Side-chain preferences of a minibinder against guanylate kinase

The target is guanylate kinase from Chlorobaculum tepidum, an enzyme that transfers phosphate from ATP to GMP. The site spans strands, loops and helices and mixes charged with aromatic side chains.

The target sequence is: MSAEQVLDQGRLIVFSAPSGTGKSTVAKLVMERLGSLEFSVSATTRQMRAGERDGVDYHFLSREEFEKKIAENGFIEHEFFFGNFYGTLLDKTIDAIKAGHNLLFDLDVKGALNLKRIFGDQALLVFLKPPSMEELARRLQARDSESAEALKSRLERAEMELSHAGEFDFVVVNDDLGRTVDAVATRIAEFLPQP

The starting binder, a helical protein of 93 residues, is: MLSPEELRKRRRAARLGIKELRELMKENGVAPKRADEIARELAEIAAEKIEGSTPKEIASAFKEALEDIGYSSRPARFYADDWLDLFNRRLAQ

A model of the two together, with the target as the first chain:
């Protein structure tokens, strides 16, 4: 694909952060600020419910369809919990950027890095850090009676995720929400295609 | 504006949905005391938003609250979607 074809296509924005860092709030505010981003639509094997629409809430697949796509390497990432598969479809992602859409993904570190490996310069990886591990620990404990062992496990996970921050294109500390949103929105705007 | 009867029905539907969500969390391995604390927080959010927000907006607030206490986005969405489905079913009764 030529450099000019890549420039005409949409872009992929991926947010990662340890749980409890405020990632979803930042992502929502950035999307409201920029107005040109769409949330990626996940695939699932969960049955569609009343009031949901295929291709809008999820890409609703049968178990057989989902498993076939797994075997064909058709997902950027996928997981299984509570009896159902969830994942990010490779073909839908390719189709969206070819159509000029700019997509925002909320992925863990592993999914984000795999997306970057596949899409290269069409992807911008954004990592949000908590102000400190002490502050993250305080937030995770604030309304919770979990054991010290459970908290330690969650913090070890967060440390593992933070160890990968250097592999991201843009790293920001989420201390002041307004400043975080300003910085992230500015960086994304510089990355997005110009009219 | 919601009538007093409509508001009472929405509040009941929200509370029943949160009760079911609490039990689902326990079934999925959440300690009972933690599930109770989470349910109380969700009930506070529902009480605050039940008059002025759509059911989808309330579910979105539930998802954000779960993420803030450490749930990954997909499990948080799973629980919020389940509450929304139950809320809508109870409201239709």
């Amino acid at each position: 694909m030529s450099a000019e074809q890549v420039l005409d296509q949409g872009r992929l924005i991926v947010f990662s952060a340890p749980s409890g860092t405020g990632k979803s709030t930042v992502a929502k505010l950035v999307m409201e600020r920029l107005g040109s981003l769409e949330f990626s639509v996940s695939a699932t094997t969960r049955q569609m419910r009343a009031g949901e629409r295929d291709g809008v809430d999820y890409h609703f697949l049968s178990r057989e369809e989902f498993e076939k796509k797994i075997a064909e390497n058709g997902f950027i990432e996928h997981e299984f919990f509570f009896g159902n598969f969830y994942g990010t479809l490779l073909d839908k992602t390719i189709d969206a950027i070819k159509a000029g859409h700019n997509l925002l993904f909320d992925l863990d570190v592993k999914g984000a890095l795999n997306l970057k490996r596949i899409f290269g310069d069409q992807a911008l990886l954004v990592f949000l850090k908590p102000p400190s591990m002490e502050e993250l620990a305080r937030r995770l404990q604030a309304r919770d009676s979990e054991s010290a062992e459970a908290l330690k496990s969650r913090l070890e996970r967060a440390e593992m995720e933070l160890s990968h921050a250097g592999e991201f294109d843009f790293v920001v500390v989420n201390d002041d929400l307004g400043r975080t949103v300003d910085a992230v929105a500015t960086r994304i705007a510089e990355f997005l295609p110009q009219p | 504006m919601l009538s007093p009867e409509e508001l009472r029905k929405r509040r009941r539907a929200a509370r029943l949905g949160i009760k079911e969500l609490r039990e689902l969390m326990k079934e999925n391995g959440v300690a009972p005391k933690r599930a109770d604390e989470i349910a109380r927080e969700l009930a506070e959010i529902a009480a605050e938003k039940i008059e002025g927000s759509t059911p989808k907006e309330i579910a979105s607030a539930f998802k954000e609250a779960l993420e803030d206490i450490g749930y990954s986005s997909r499990p948080a969405r799973f629980y919020a979607d389940d509450w929304l489905d139950l809320f809508n079913r109870r409201l239709a009764q």

Structures and binding outcomes alike are predictions from a modelled interface, not measurements. Each design is made from, and compared with, the best design so far, called the parent.

The first design carries R77Y in helix 4, which is strongly detrimental as far as predicted binding goes. The arginine lies against target Y58 and hydrogen-bonds to it and to the backbone of target D57. The tyrosine variant cannot be placed reliably, which suggests that arginine's reach and hydrogen bonding help to seat the binder.

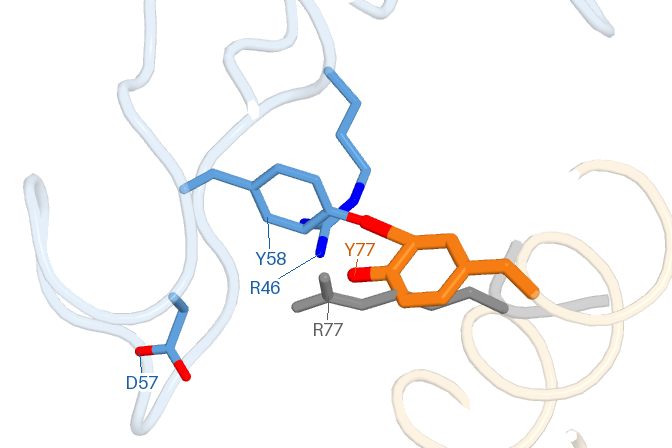
R77Y near target R46, D57 and Y58, with the old side chain gray, the new one orange and target residues blue. Throughout, dashed lines are the polar contacts of just the one model drawn; the text goes by what most predictions agree on, which may be fewer bonds.

Under K63Q and I69E, predicted binding is worse. Binder position 63 only grazes target S24 with either residue. The new glutamate forms a salt bridge with target R143, while binder E67 loses its hydrogen bond to target S24. An added ion pair is thus no guarantee of improvement, although neither mutation can be blamed alone.

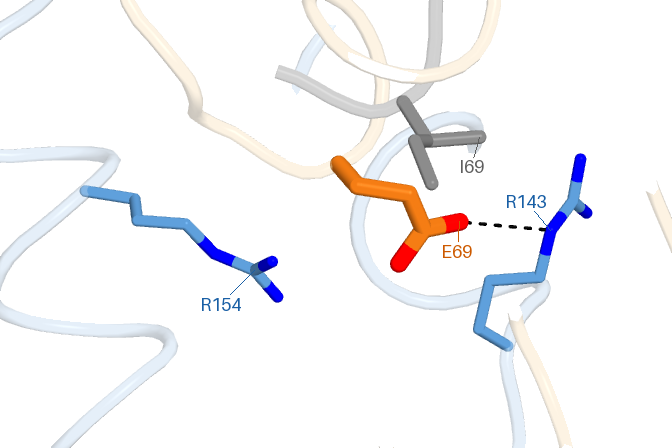
I69E beside target R143 and R154.

With S72Y, predicted affinity falls far below the parent's. The loop serine sits lightly against target S19, whereas the tyrosine packs against and hydrogen-bonds to target R157. Binder R74 loses contacts with target S42 and F81, and binder E41 its salt bridge to target R143, so the ring may be accommodated at the expense of the wider interface.

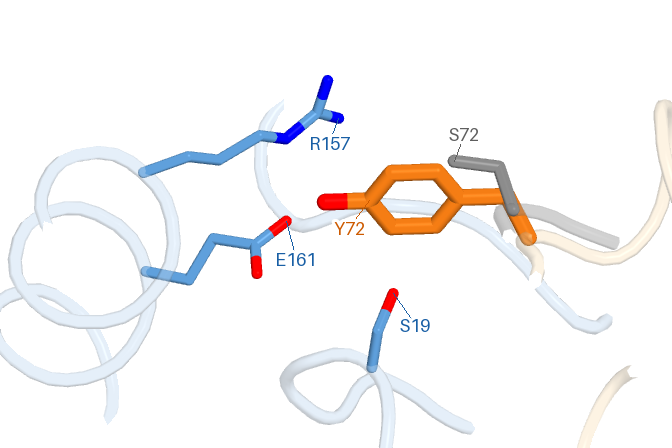
S72Y with target S19, R157 and E161.

Combining Y71T, F78W and D81E does essentially nothing to modelled binding. Position 71 remains marginal, the tryptophan keeps the packing on target F81 and F82 and adds a hydrogen bond to target Y86, and the longer acid reaches target Y58. These additions bring no net benefit, and the starting design remains the parent.

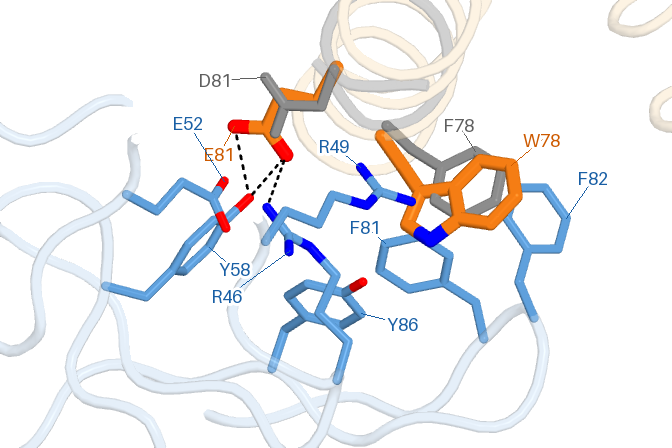
D81E and F78W among target R46, R49, Y58, F81, F82 and Y86.

For predicted binding, D68E in helix 3 is slightly beneficial. Both acids skim target G20 and R139, and glutamate also approaches target L140, but contacts this faint do not explain the gain. The mutation is carried forward.

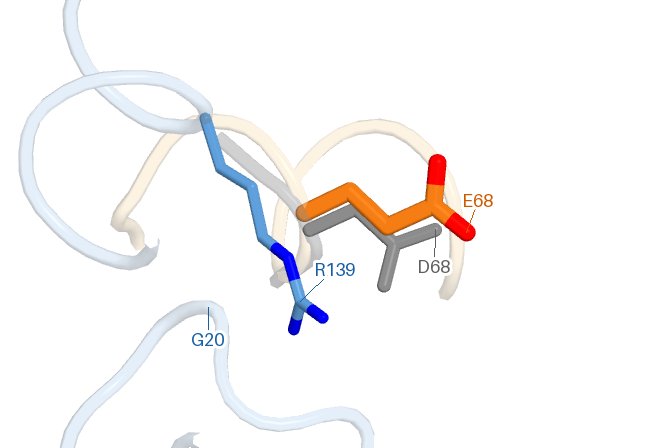
D68E near target G20 and R139.

Under E41D, I69Y and D81E, computed binding is about the same. The shortened acid at 41 loses its salt bridge to target R143, tyrosine packs on that arginine as isoleucine does, and binder E81 again reaches target Y58. Losses and gains may cancel, and the parent is retained.

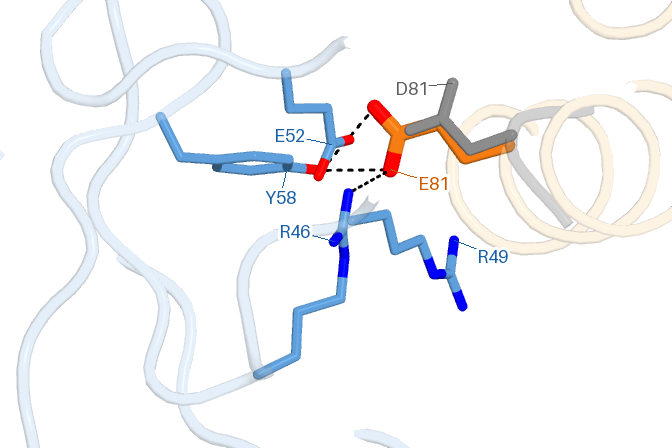
D81E with target R46, R49, E52 and Y58.

G70M leaves predicted affinity greatly diminished. The loop glycine lies close to target S19, L140 and R154, whereas methionine merely brushes target R157, and binder R34 loses its salt bridge to target E146. The loop probably needs glycine's small size or backbone freedom.

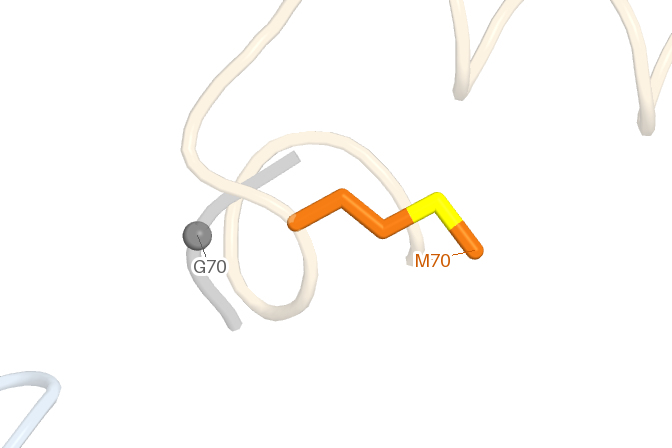
G70M, with the old binder laid onto the new pose.

Together, N28R, E37K and I69F improve predicted binding. Binder positions 28 and 69 keep their respective packing on target F82 and R143. In helix 2, position 37 trades hydrogen bonds with target S145 for one to the backbone of target A142 and packing on target R143. Lysine may suit the neighbouring acidic loop better than glutamate, but its effect is not isolated. All three mutations enter the parent.

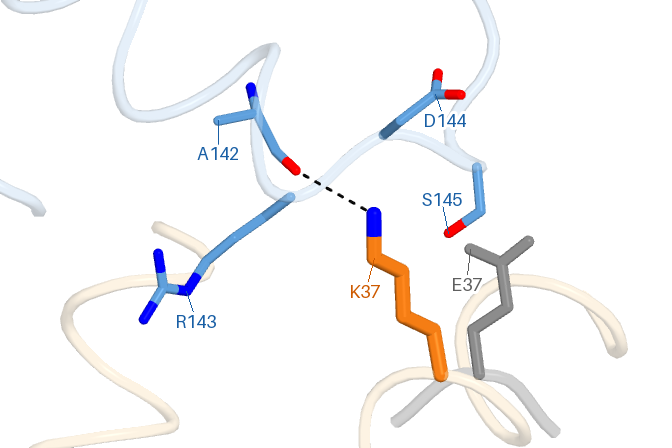
E37K beside target A142, R143, D144 and S145.

As far as modelled binding goes, the pair F69R and R74Y is detrimental. Binder R69 pairs with target D144 but brings positive charge next to target R143. In helix 4, binder R74 forms salt bridges with target E77 and E79; tyrosine still contacts both but cannot balance their charge. Either change could account for the decline.

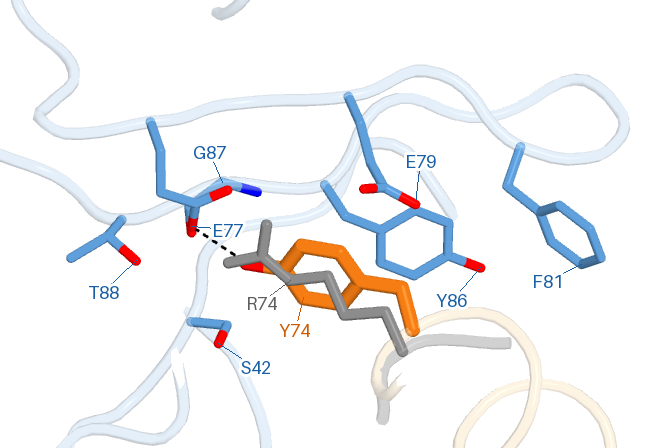
R74Y among target S42, E77, E79, F81, Y86 and G87.

Under S60A, G70F and Y79V, binding is predicted to be far worse. Position 60 has little contact to lose, but valine gives up most of the tyrosine's packing on target F82. The glycine's backbone hydrogen bonds to target S19 and R154 disappear, and the binder shifts, with its new phenylalanine against target F82. This agrees with a need for glycine at 70, though the other mutations may contribute.

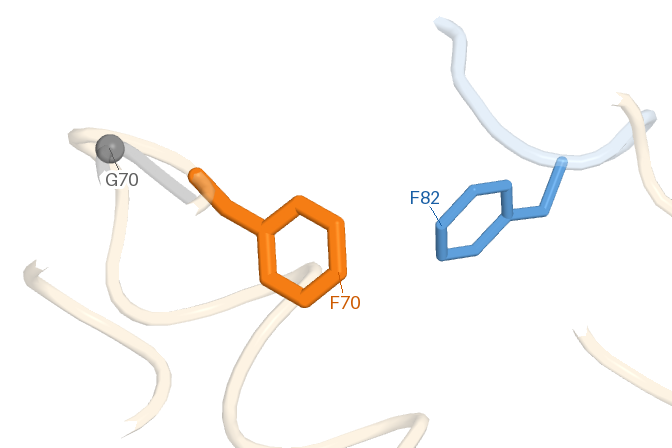
G70F and target F82, with the old binder laid onto the new pose.

With E64I and Y71F, predicted affinity improves slightly over the parent. Isoleucine in helix 3 forfeits a hydrogen bond to target T25 and a salt bridge to target K28, and loop position 71 loses a backbone hydrogen bond to target S19. These losses leave the gain unexplained. Both mutations are kept.

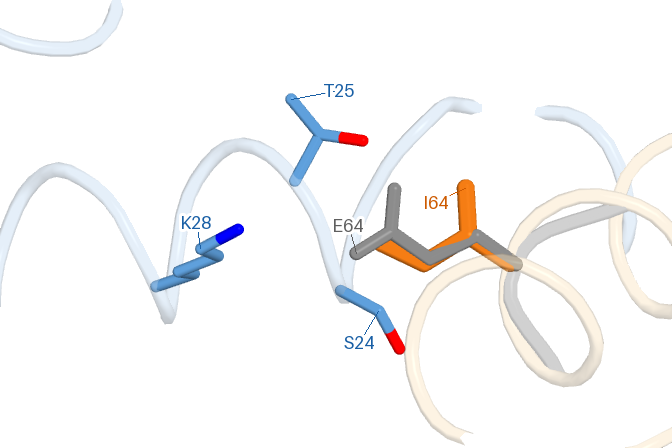
E64I near target S24, T25 and K28.

The design with F69Q and D85E slightly reduces computed binding. Glutamine still rests on target R143, and either acid at 85 pairs with target R49, but binder E68 loses its salt bridge to target R143. An aromatic face may support that arginine better than an amide does, although the mutations are not separated.

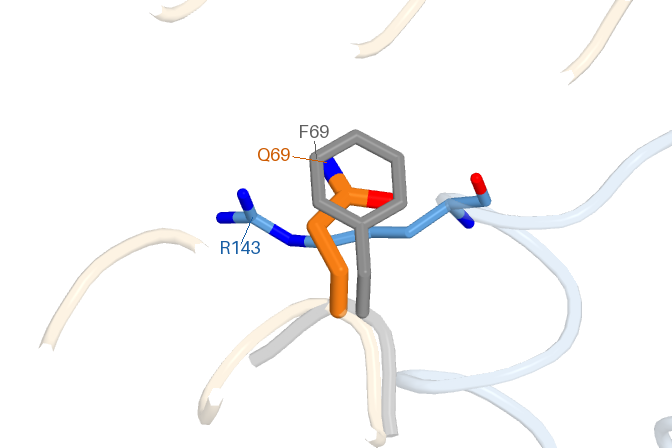
F69Q against target R143.

For predicted binding, the combination of R34D, E68D and F69L is neutral. Position 34 exchanges salt bridges with target D144 and E146 for a hydrogen bond to target S145, while positions 68 and 69 loosen their hold on target R143. A new salt bridge from binder K63 to target D106 may partly compensate. The parent is unchanged.

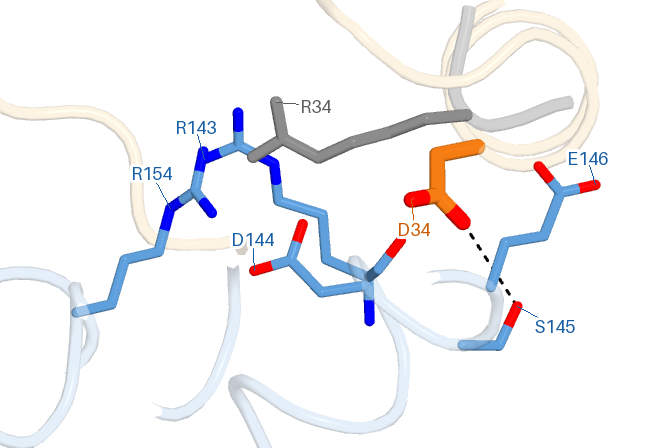
R34D with target R143, D144, S145, E146 and R154.

Under K63Y in helix 3, modelled binding is worse. Lysine hydrogen-bonds to target S24, whereas tyrosine bonds to target D106, and binder R74 loses contacts with target S42 and F81. The rigid ring may fit this polar patch less well and disturb the adjacent helix.

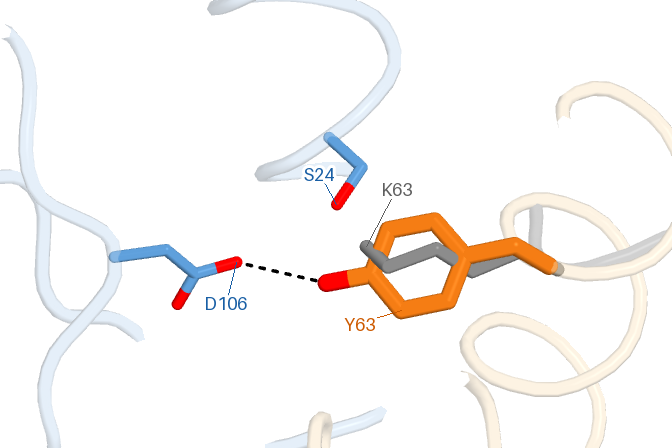
K63Y with target S24 and D106.

R28W, P75F and R77F together leave predicted affinity far below the parent's. The rings at 28 and 75 pack on target F82, and binder F77 still lies on target Y58, but the hydrogen bonds to that tyrosine and the target D57 backbone are gone. Given R77Y, loss of the arginine at 77 is a plausible cause, though not necessarily the only one.

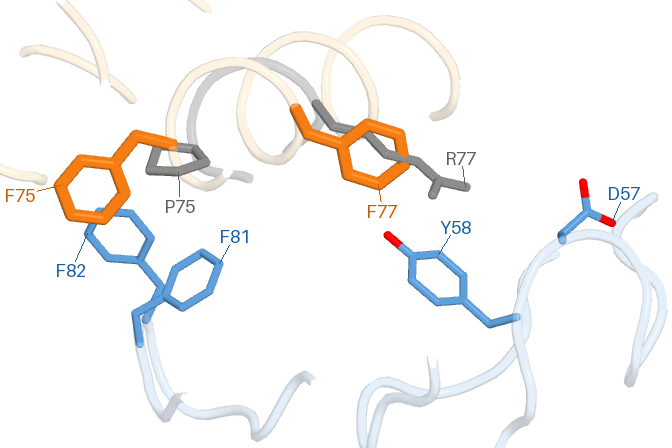
R77F and P75F with target D57, Y58, F81 and F82.

The F78A design improves predicted binding. Alanine still touches target F81 and F82, while its helix 4 neighbours gain contacts: binder R74 with target T88, binder P75 with target F82, and binder D81 with target Y58. A small side chain may let the helix settle closer, although tryptophan is tolerated here in an earlier combination. The mutation is kept.

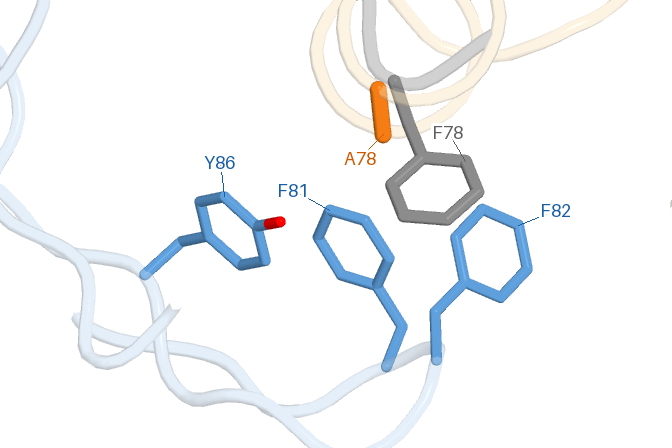
F78A beside target F81, F82 and Y86.

This last design is the best overall. It carries N28R, E37K, E64I, D68E, I69F, Y71F and F78A, has a confidently modelled interface, and is predicted to bind far better than the start.

Its sequence is: MLSPEELRKRRRAARLGIKELRELMKERGVAPKRADKIARELAEIAAEKIEGSTPKEIASAFKIALEEFGFSSRPARAYADDWLDLFNRRLAQ

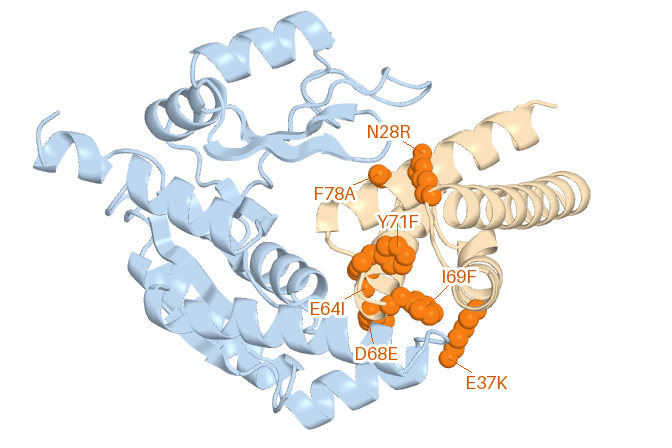
The final complex, with the target pale blue, the binder pale orange and side chains that differ from the start as orange spheres.

The predictions favor an interface built on helix 4, with arginine at 74 to pair with target E77 and E79 and arginine at 77 to hydrogen-bond to target D57 and Y58. Acids at binder positions 81, 82 and 85 meet target R46 and R49, while binder P75, Y79 and a small residue at 78 cover target F81 and F82. Around target R143, the favored combination is binder K37, E41, E68 and F69; lysine is also preferred at binder position 63, near target S24.

The predictions disfavor bulk in place of binder G70 or S72 and aromatic replacements for binder K63 or R77. Less certainly, since these occur only in combinations, they disfavor tyrosine at 74 and charged or amide side chains at 69. Across the series, they tend to reward side chains that preserve the seating of helix 4 over larger ones that add a local contact.